The target is calpastatin, or possibly one domain of it, with this sequence: MAPANKTSCDAAVDKFNLERFVQAQDTRGVYEKALAELKAGQKKGHWMWYIFPQIAGLGKSAIAQKFAISSQEEAQAYLEHKVLGARLLEVTRVVADGPAASVEDLMKGMPIDALKLQSSMTLFAHVSEDEVFKQVLDRYFGGEDTATMNILVKE

The starting design is a 79-residue minibinder: SIEGMSREALQKFAELLIEKARPNEEVERLLSVIDSYAEQDPAEETPETRRRYFRAIRRELRKLKDDPEVMAALREALQ

The two are predicted to dock like this:
């Protein structure tokens, strides 16, 4: 069956409401600010939830839960999203190759942000063939987030 | 008025902020402090650490006290 995506795509359903990420990232230039900070090697703003999302079941705050990835299927859809997938690969490559000597330097000494990064990279390394996620894990963490893997194994 | 809020009330406040308040840098900063407190292990909380977090929350909330959506969310969470 030929794909009919171009002819009837007004019913292209955003099953996971990935639009919430696009809106958060596009509001007030959040994506561009995050990208610039990561290139400079130090996070300053408050954007981890939008840029490096975690699997559901880890974050306890309301905003962490709003931007939690519900499943491996949602993580795959996120990577396949033309905007979000490209952005995630871009910021991840910047982190993998970037100037920060340690994750502590990158996250301005905020341990919670380092944990969020590890969790996010673990999730996307699990659902992607791109090595960049594993490269961040190897560079800054020496391995995967076990809490994330415990949730993913149960799926 | 926020000094007596439970963790549950604070999460309800955060939910209402996300739902009803227009996102801006001040709201995101407030949500970041609430997020940091929520992620702290409750078994490790002391009166001193709680005071430190609530001082930070109060500081950020003061910047938003003229925002009717933020204040409505706070009022509802305090019920």
């Amino acid at each position: 069956m030929a794909p009919a995506n171009k002819t009837s795509c007004d019913a292209a359903v955003d099953k996971f409401n990935l639009e919430r990420f696009v809106q958060a990232q596009d509001t007030r230039g959040v994506y561009e600010k995050a990208l610039a900070e990561l290139k400079a090697g130090q996070k300053k703003g408050h954007w981890m939830w939008y840029i490096f999302p975690q699997i559901a079941g880890l974050g306890k705050s309301a905003i962490a839960q709003k931007f939690a990835i519900s499943s491996q299927e949602e993580a795959q859809a996120y990577l396949e999203h033309k905007v979000l997938g490209a952005r995630l690969l871009e910021v991840t490559r910047v982190v993998a190759d970037g100037p920060a000597a340690s994750v502590e330097d990158l996250m301005k000494g905020m341990p919670i942000d380092a944990l969020k990064l590890q969790s996010s990279m673990t999730l996307f390394a699990h659902v992607s063939e791109d090595e960049v996620f594993k490269q961040v894990l190897d560079r800054y963490f020496g391995g995967e987030d076990t809490a994330t893997m415990n949730i993913l194994v149960k799926e | 008025s926020i000094e007596g809020m439970s963790r549950e009330a604070l999460q309800k406040f955060a939910e209402l902020l996300i739902e009803k308040a227009r996102p801006n840098e001040e709201v995101e900063r407030l949500l970041s402090v609430i997020d940091s407190y929520a992620e702290q292990d409750p078994a490790e909380e002391t009166p001193e650490t709680r005071r430190r977090y609530f001082r930070a929350i109060r500081r950020e909330l003061r910047k938003l006290k003229d925002d009717p959506e933020v204040m409505a969310a706070l009022r509802e969470a305090l019920q």

Every structure and outcome here is computed, and none rests on a binding measurement.

The binder lies against the target mainly along its second helix. There, Glu28 pairs with target Arg28 and hydrogen-bonds to Tyr50, Leu31 rests on target Ile63, and Ser32 meets target His46 and Trp49. Further along, Asp35 sits against target Trp49 and Ser61 and forms a salt bridge with Lys116, while Ala38 and Glu39 face the target loop from Gly59 to Ser61. From the first helix, Gln11 and Ile18 reach the target helix carrying Ala62, Ile63 and Lys66. All substitutions are in the binder, and each mutant is built on the best design so far and compared with it.

What happens with N24Y, at a loop asparagine that only grazes target Arg28? Predicted affinity decreases. The mutant cannot be placed reliably on the target, so no contacts explain the loss, though a bulky ring may be awkward in this loop.

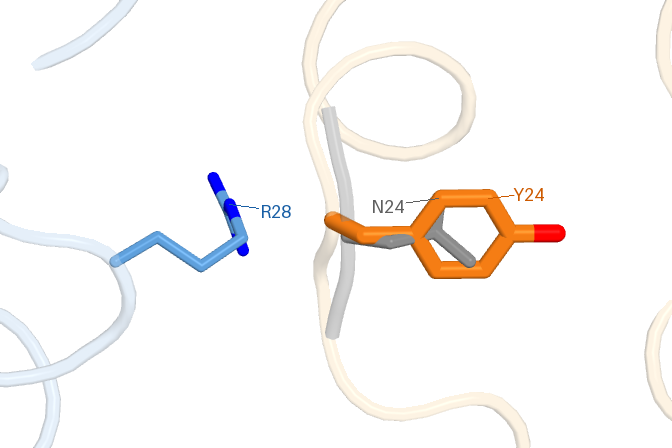
N24Y beside target Arg28, with the old side chain in gray, the new one in orange and the target in blue. Each close-up shows one of several predicted models, with close polar atoms joined by dashes; the text counts only contacts that most of the models share.

Does R58E matter, reversing a charge on the third helix where the arginine has no lasting contact with the target? Predicted affinity is essentially unchanged, and the substitution is not kept. The glutamate finds no partner either, which probably explains the indifference despite small contact gains elsewhere.

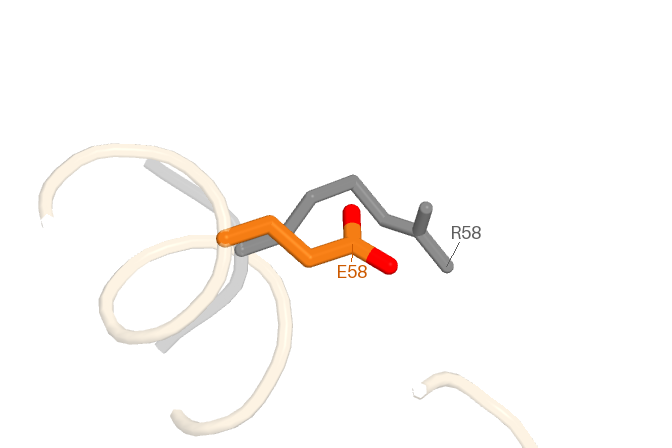
R58E, with no target residue near enough to be drawn.

How does E28F+R29N fare, given that Glu28 bonds with target Arg28 and Tyr50 while Arg29 merely brushes target His46? Predicted affinity is lower, and the binding arrangement becomes uncertain. Phenylalanine can make neither the salt bridge nor the hydrogen bond, so it is the likelier cause, although both positions change together.

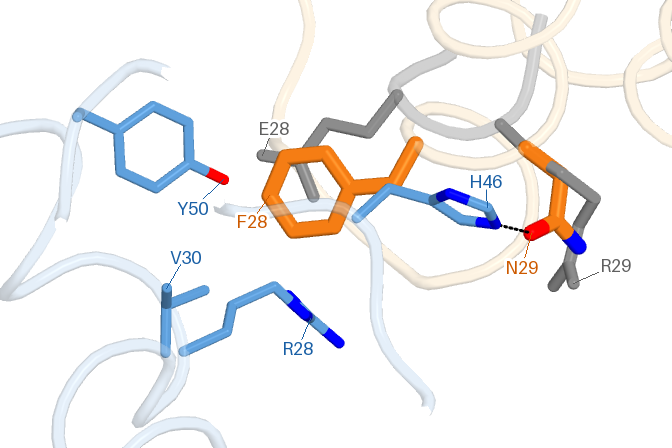
E28F+R29N with target Arg28, Val30, His46 and Tyr50.

What about A14I+D35P, where Ala14 lightly touches target Ala62 and Asp35 engages target Trp49, Ser61 and Lys116? Predicted affinity decreases sharply, and no dependable complex emerges. Proline is the natural suspect: it removes the aspartate's charge and, lacking a backbone amide hydrogen, tends to disrupt a helix.

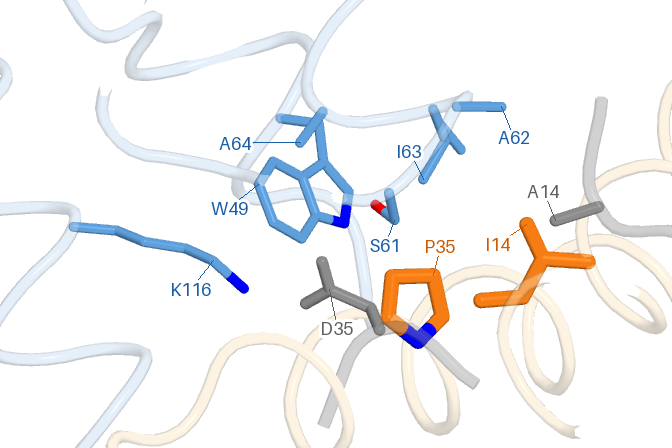
A14I+D35P among target Trp49, Ser61, Ala62 and Lys116.

Leu31 rests against target Ile63, so what does the larger hydrophobic side chain of L31F do? It gives lower predicted affinity. Without a trustworthy model of the complex we can only infer why, but a rigid ring may not fit a space that accommodates leucine.

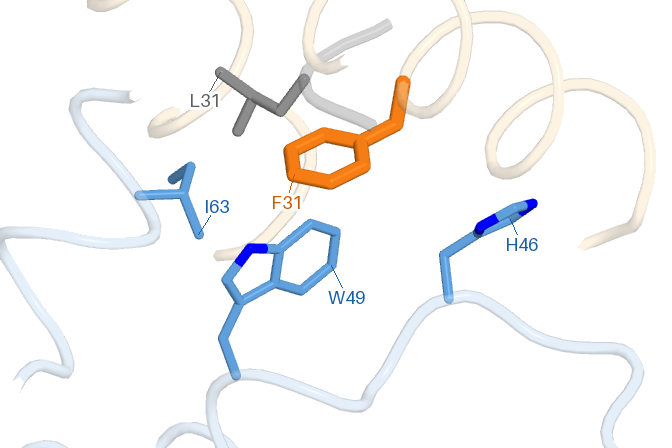
L31F near target His46, Trp49 and Ile63.

What follows from N24I+R29N, at two residues that just skim target Arg28 and His46, respectively? Predicted affinity increases, and this mutant replaces the start as the best design so far. Both new side chains still make only glancing contact, while binder Asp35 now also touches target Ile63. The contacts offer little explanation, and neither substitution can take the credit alone.

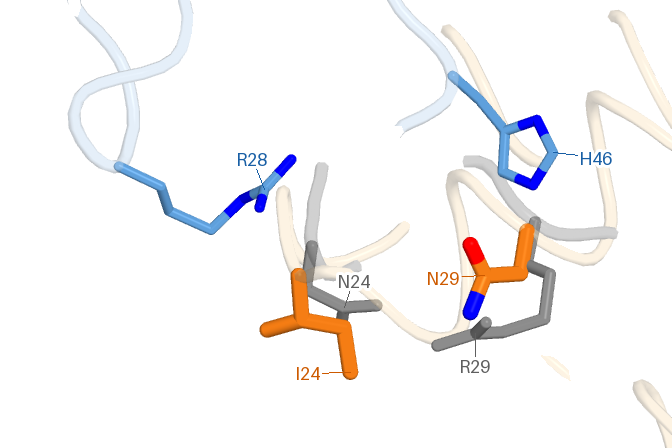
N24I+R29N beside target Arg28 and His46.

How does the target respond to S36Q+E39W? Ser36 has no regular partner, while Glu39 lies on target Gly59 and Lys60 and hydrogen-bonds to the backbone of Lys60 and Ser61. Predicted affinity is higher, and both substitutions are carried forward. Gln36 reaches target Ile112, and Trp39 spreads over target Leu58, Gly59, Ile112 and Lys116. Covering this largely nonpolar surface plausibly outweighs the lost hydrogen bonds, though each residue's share is unknown.

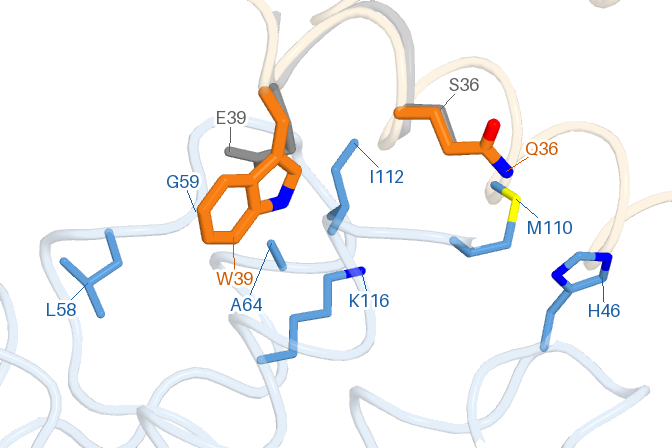
S36Q+E39W with target residues including Leu58, Gly59, Ile112 and Lys116.

What should we expect of I24H+D35S, when Ile24 hardly meets target Arg28 and Asp35 bonds with target Trp49, Ser61 and Lys116? Predicted affinity is far lower, with no well-defined placement of the binder. Serine is shorter than aspartate and uncharged, so it probably cannot sustain that network, although the histidine may contribute to the loss.

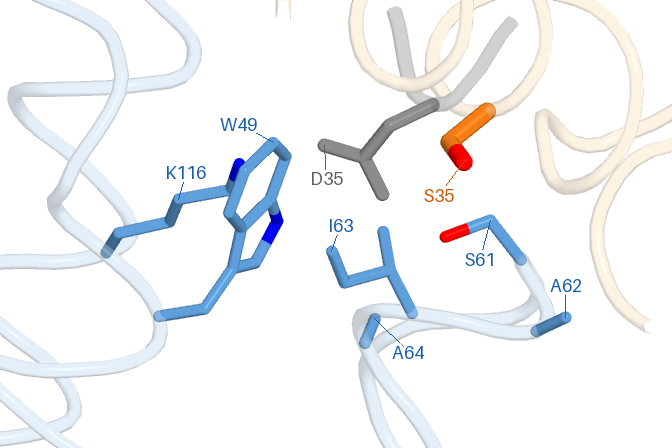
D35S, laid onto the earlier design's pose, near target Trp49, Ser61 and Lys116.

And I24E+L31E, which puts glutamate at the loop site near target Arg28 and in place of the leucine on target Ile63? A large decrease in predicted affinity follows, and the docking becomes unreliable. Burying a charge against isoleucine would strip it of water without supplying a partner, which points to L31E without isolating it.

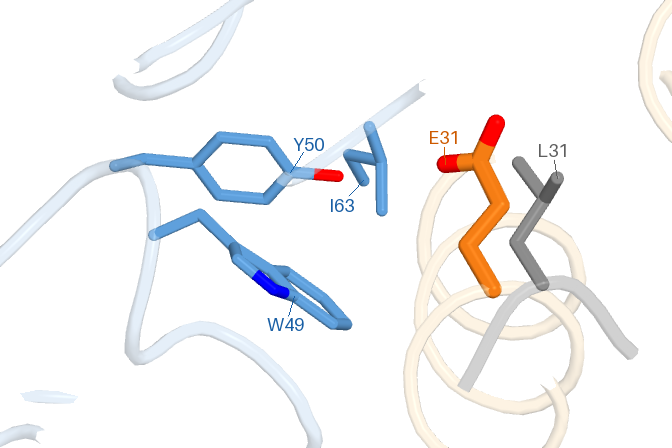
L31E with target Trp49, Tyr50 and Ile63.

What comes of enlarging two alanines with A14I+A38L, the first just reaching target Ala62 and the second lying on target Lys60 and Ser61? Predicted affinity stays about the same, so the alanines remain. Ile14 contacts target Ser61, Ala62 and Ile63, but Leu38 keeps only Ser61, and binder Gln11 loses its hold on Ser61 and Ala62. Gains and losses may cancel. That A14I is tolerated here also strengthens the case against proline in A14I+D35P.

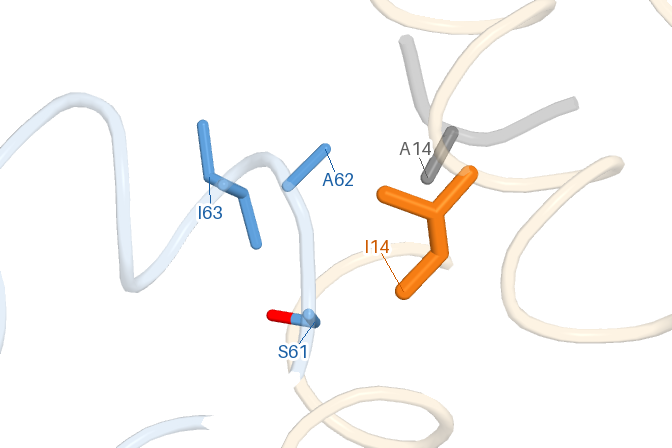
A14I beside target Ser61, Ala62 and Ile63.

Ser32 hydrogen-bonds to target His46 and touches Trp49, so how does S32Y turn out? Predicted affinity increases greatly, making this the best design so far. Tyr32 lies against both target residues, and its hydroxyl bonds to target Asp113. The ring probably offers a broader surface to the two aromatic side chains while carrying a hydrogen-bond donor farther than serine can.

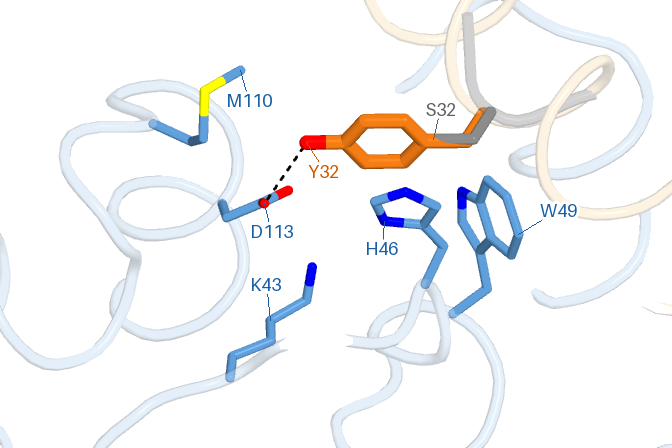
S32Y among target Lys43, His46, Trp49, Met110 and Asp113.

What is the effect of P23D+Q40K, two loop substitutions where Pro23 bonds through its backbone to target Arg28 and Gln40 scarcely reaches target Ile112? Predicted affinity is much lower. Yet Asp23 keeps the backbone bond, adds a salt bridge to target Arg28 and touches Thr27. Lys40 has no steady partner, and binder Gln11 loses its bonds to the target backbone. Perhaps proline's rigidity helps position the helices, though the lysine cannot be excluded as a cause.

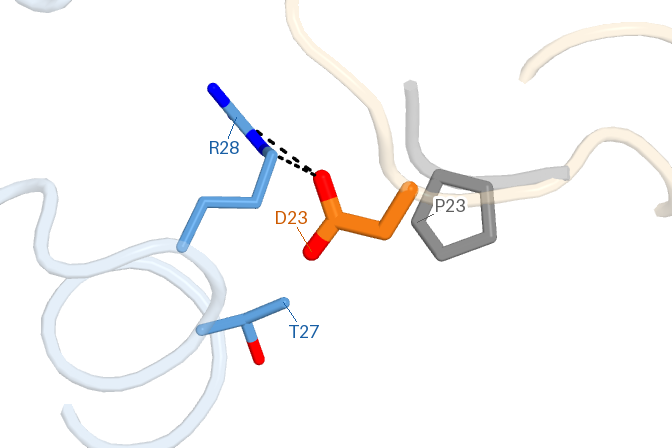
P23D next to target Thr27 and Arg28.

What does E28Q do, keeping the shape but removing the charge of the glutamate that bonds with target Arg28 and Tyr50? Predicted affinity decreases. Gln28 still lies against target Tyr50 and hydrogen-bonds to it, but the salt bridge is gone. This close comparison suggests that the charge itself is valuable.

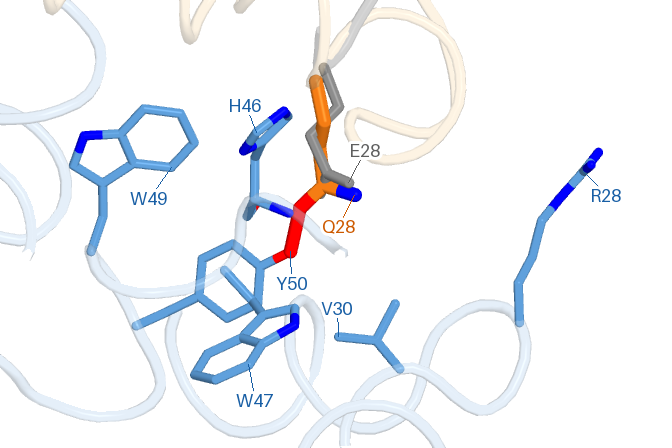
E28Q with target Arg28, Tyr50 and their neighbors.

Where does E25R+L31F leave us, with Glu25 at the fringe of target Arg28 and Leu31 against target Ile63? Predicted affinity decreases steeply, and the mutant has no convincing bound position. L31F was already unfavorable alone in the starting design, and an arginine near target Arg28 may add repulsion.

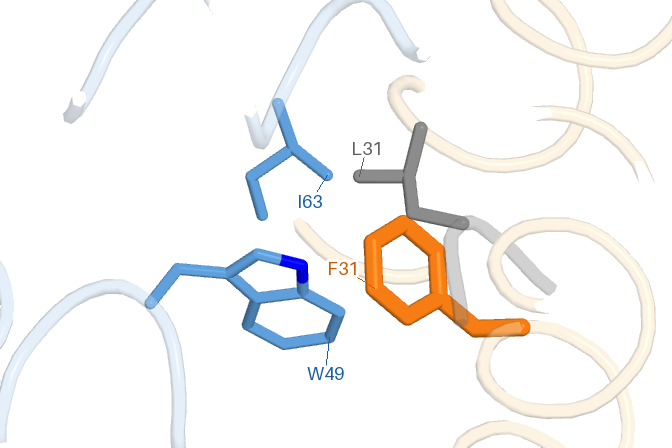
L31F beside target Trp49 and Ile63.

Tyr32 contacts target His46, Trp49 and Asp113, so what if Y32K puts a positive charge there? Predicted affinity is far lower, and the complex is too uncertain to interpret. Lysine could in principle pair with the aspartate, but a flexible, charged chain is probably a poor replacement for a ring against two aromatic residues.

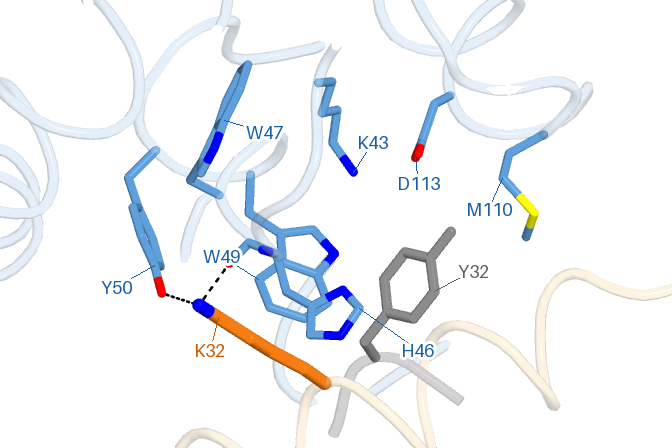
Y32K near target Lys43, His46, Trp49 and Asp113.

How about N29H+Y32E, which changes that same tyrosine along with an asparagine now resting on target His46? The decrease in predicted affinity is large. His29 hydrogen-bonds to target His46, and binder Glu25 gains a salt bridge with target Arg28. Glu32, however, while still touching target His46 and Trp49, brings its negative charge close to Asp113. Repulsion and the missing ring likely outweigh the gains.

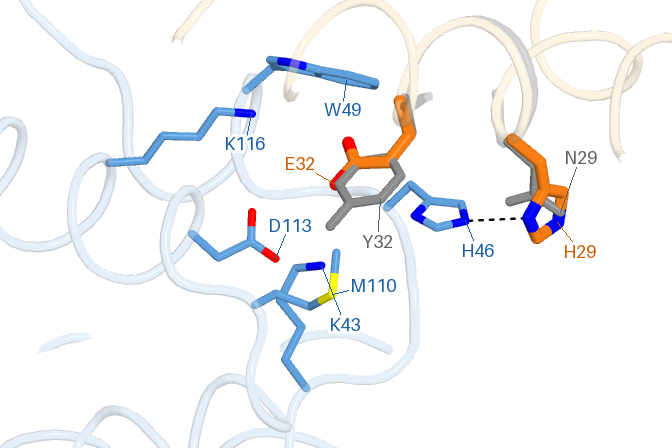
N29H+Y32E with target His46, Trp49, Asp113 and nearby residues.

What results from Q11Y, where the glutamine lies on target Ser61 and Ala62 and hydrogen-bonds to Gln65 and the backbone of Lys60 and Ala62? This mutant has lower predicted affinity. Tyr11 touches only target Lys60, and binder Pro23 and Glu28 lose their bonds to target Arg28. An amide, able to donate and accept hydrogen bonds through separate atoms, seems better matched to this stretch of backbone than a bulky phenol.

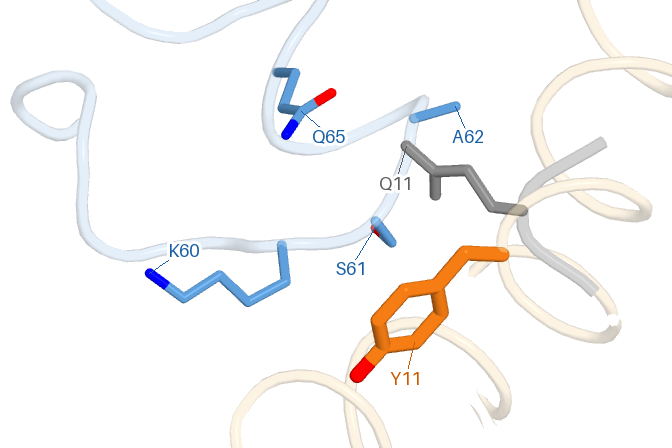
Q11Y beside target Lys60, Ser61, Ala62 and Gln65.

How does P23D+N29E compare, replacing the proline whose backbone bonds to target Arg28 and the asparagine on target His46? Predicted affinity is much lower. Asp23 forms a salt bridge with target Arg28 but lacks the backbone bond, and Glu29 all but loses target His46. Both mutants containing P23D fare badly despite a new ion pair, which hints that the proline matters, although neither tests it alone.

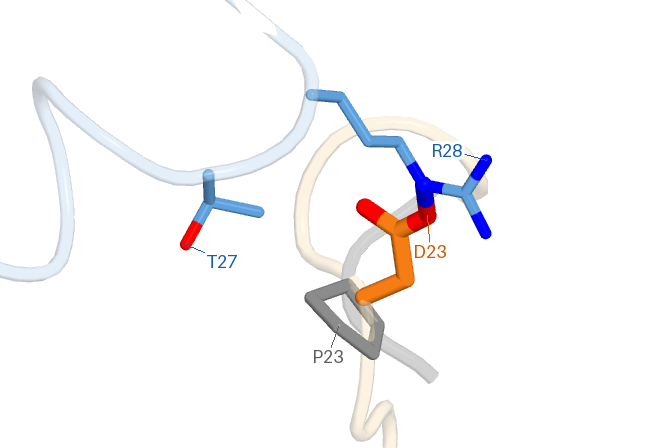
P23D with target Thr27 and Arg28.

The best design overall carries N24I+R29N+S32Y+S36Q+E39W. Its interface is modelled with confidence, and its predicted affinity is far higher than that of the start. Its sequence is: SIEGMSREALQKFAELLIEKARPIEEVENLLYVIDQYAWQDPAEETPETRRRYFRAIRRELRKLKDDPEVMAALREALQ

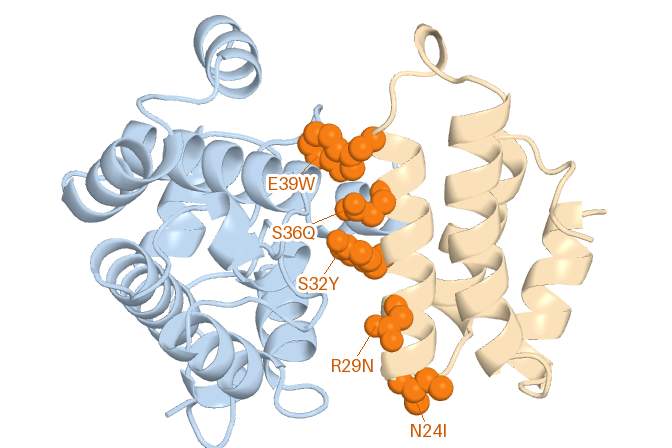
The whole final complex, with the target in pale blue, the binder in pale orange and the side chains that differ from the start as orange spheres.

So what does this target want from a binder? The predictions favor a second helix that combines aromatic packing with well-placed acids. The clearest single gain is tyrosine at position 32, covering target His46 and Trp49 and bonding to Asp113. Around it, they favor glutamate at 28 for target Arg28 and Tyr50, leucine at 31 for target Ile63, and aspartate at 35 for target Trp49, Ser61 and Lys116, though the evidence at 35 comes from double mutants. Glutamine at 36 and tryptophan at 39 are favored together over the target patch around Leu58 and Ile112, and isoleucine at 24 with asparagine at 29 is favored for less clear reasons. Glutamine at 11 ties the first helix to the target backbone, and proline at 23 may steady the connecting loop.

The predictions argue against either charge at position 32, a ring or a charge at 31, tyrosine at 11 or 24, and removing the acid at 28. Proline or serine at 35 and aspartate at 23 also look unwise. Extra bulk at 14 and 38 together, or a reversed charge at 58, brings no computed benefit. A new contact appears to help only when it is worth more than the contacts and the shape it displaces.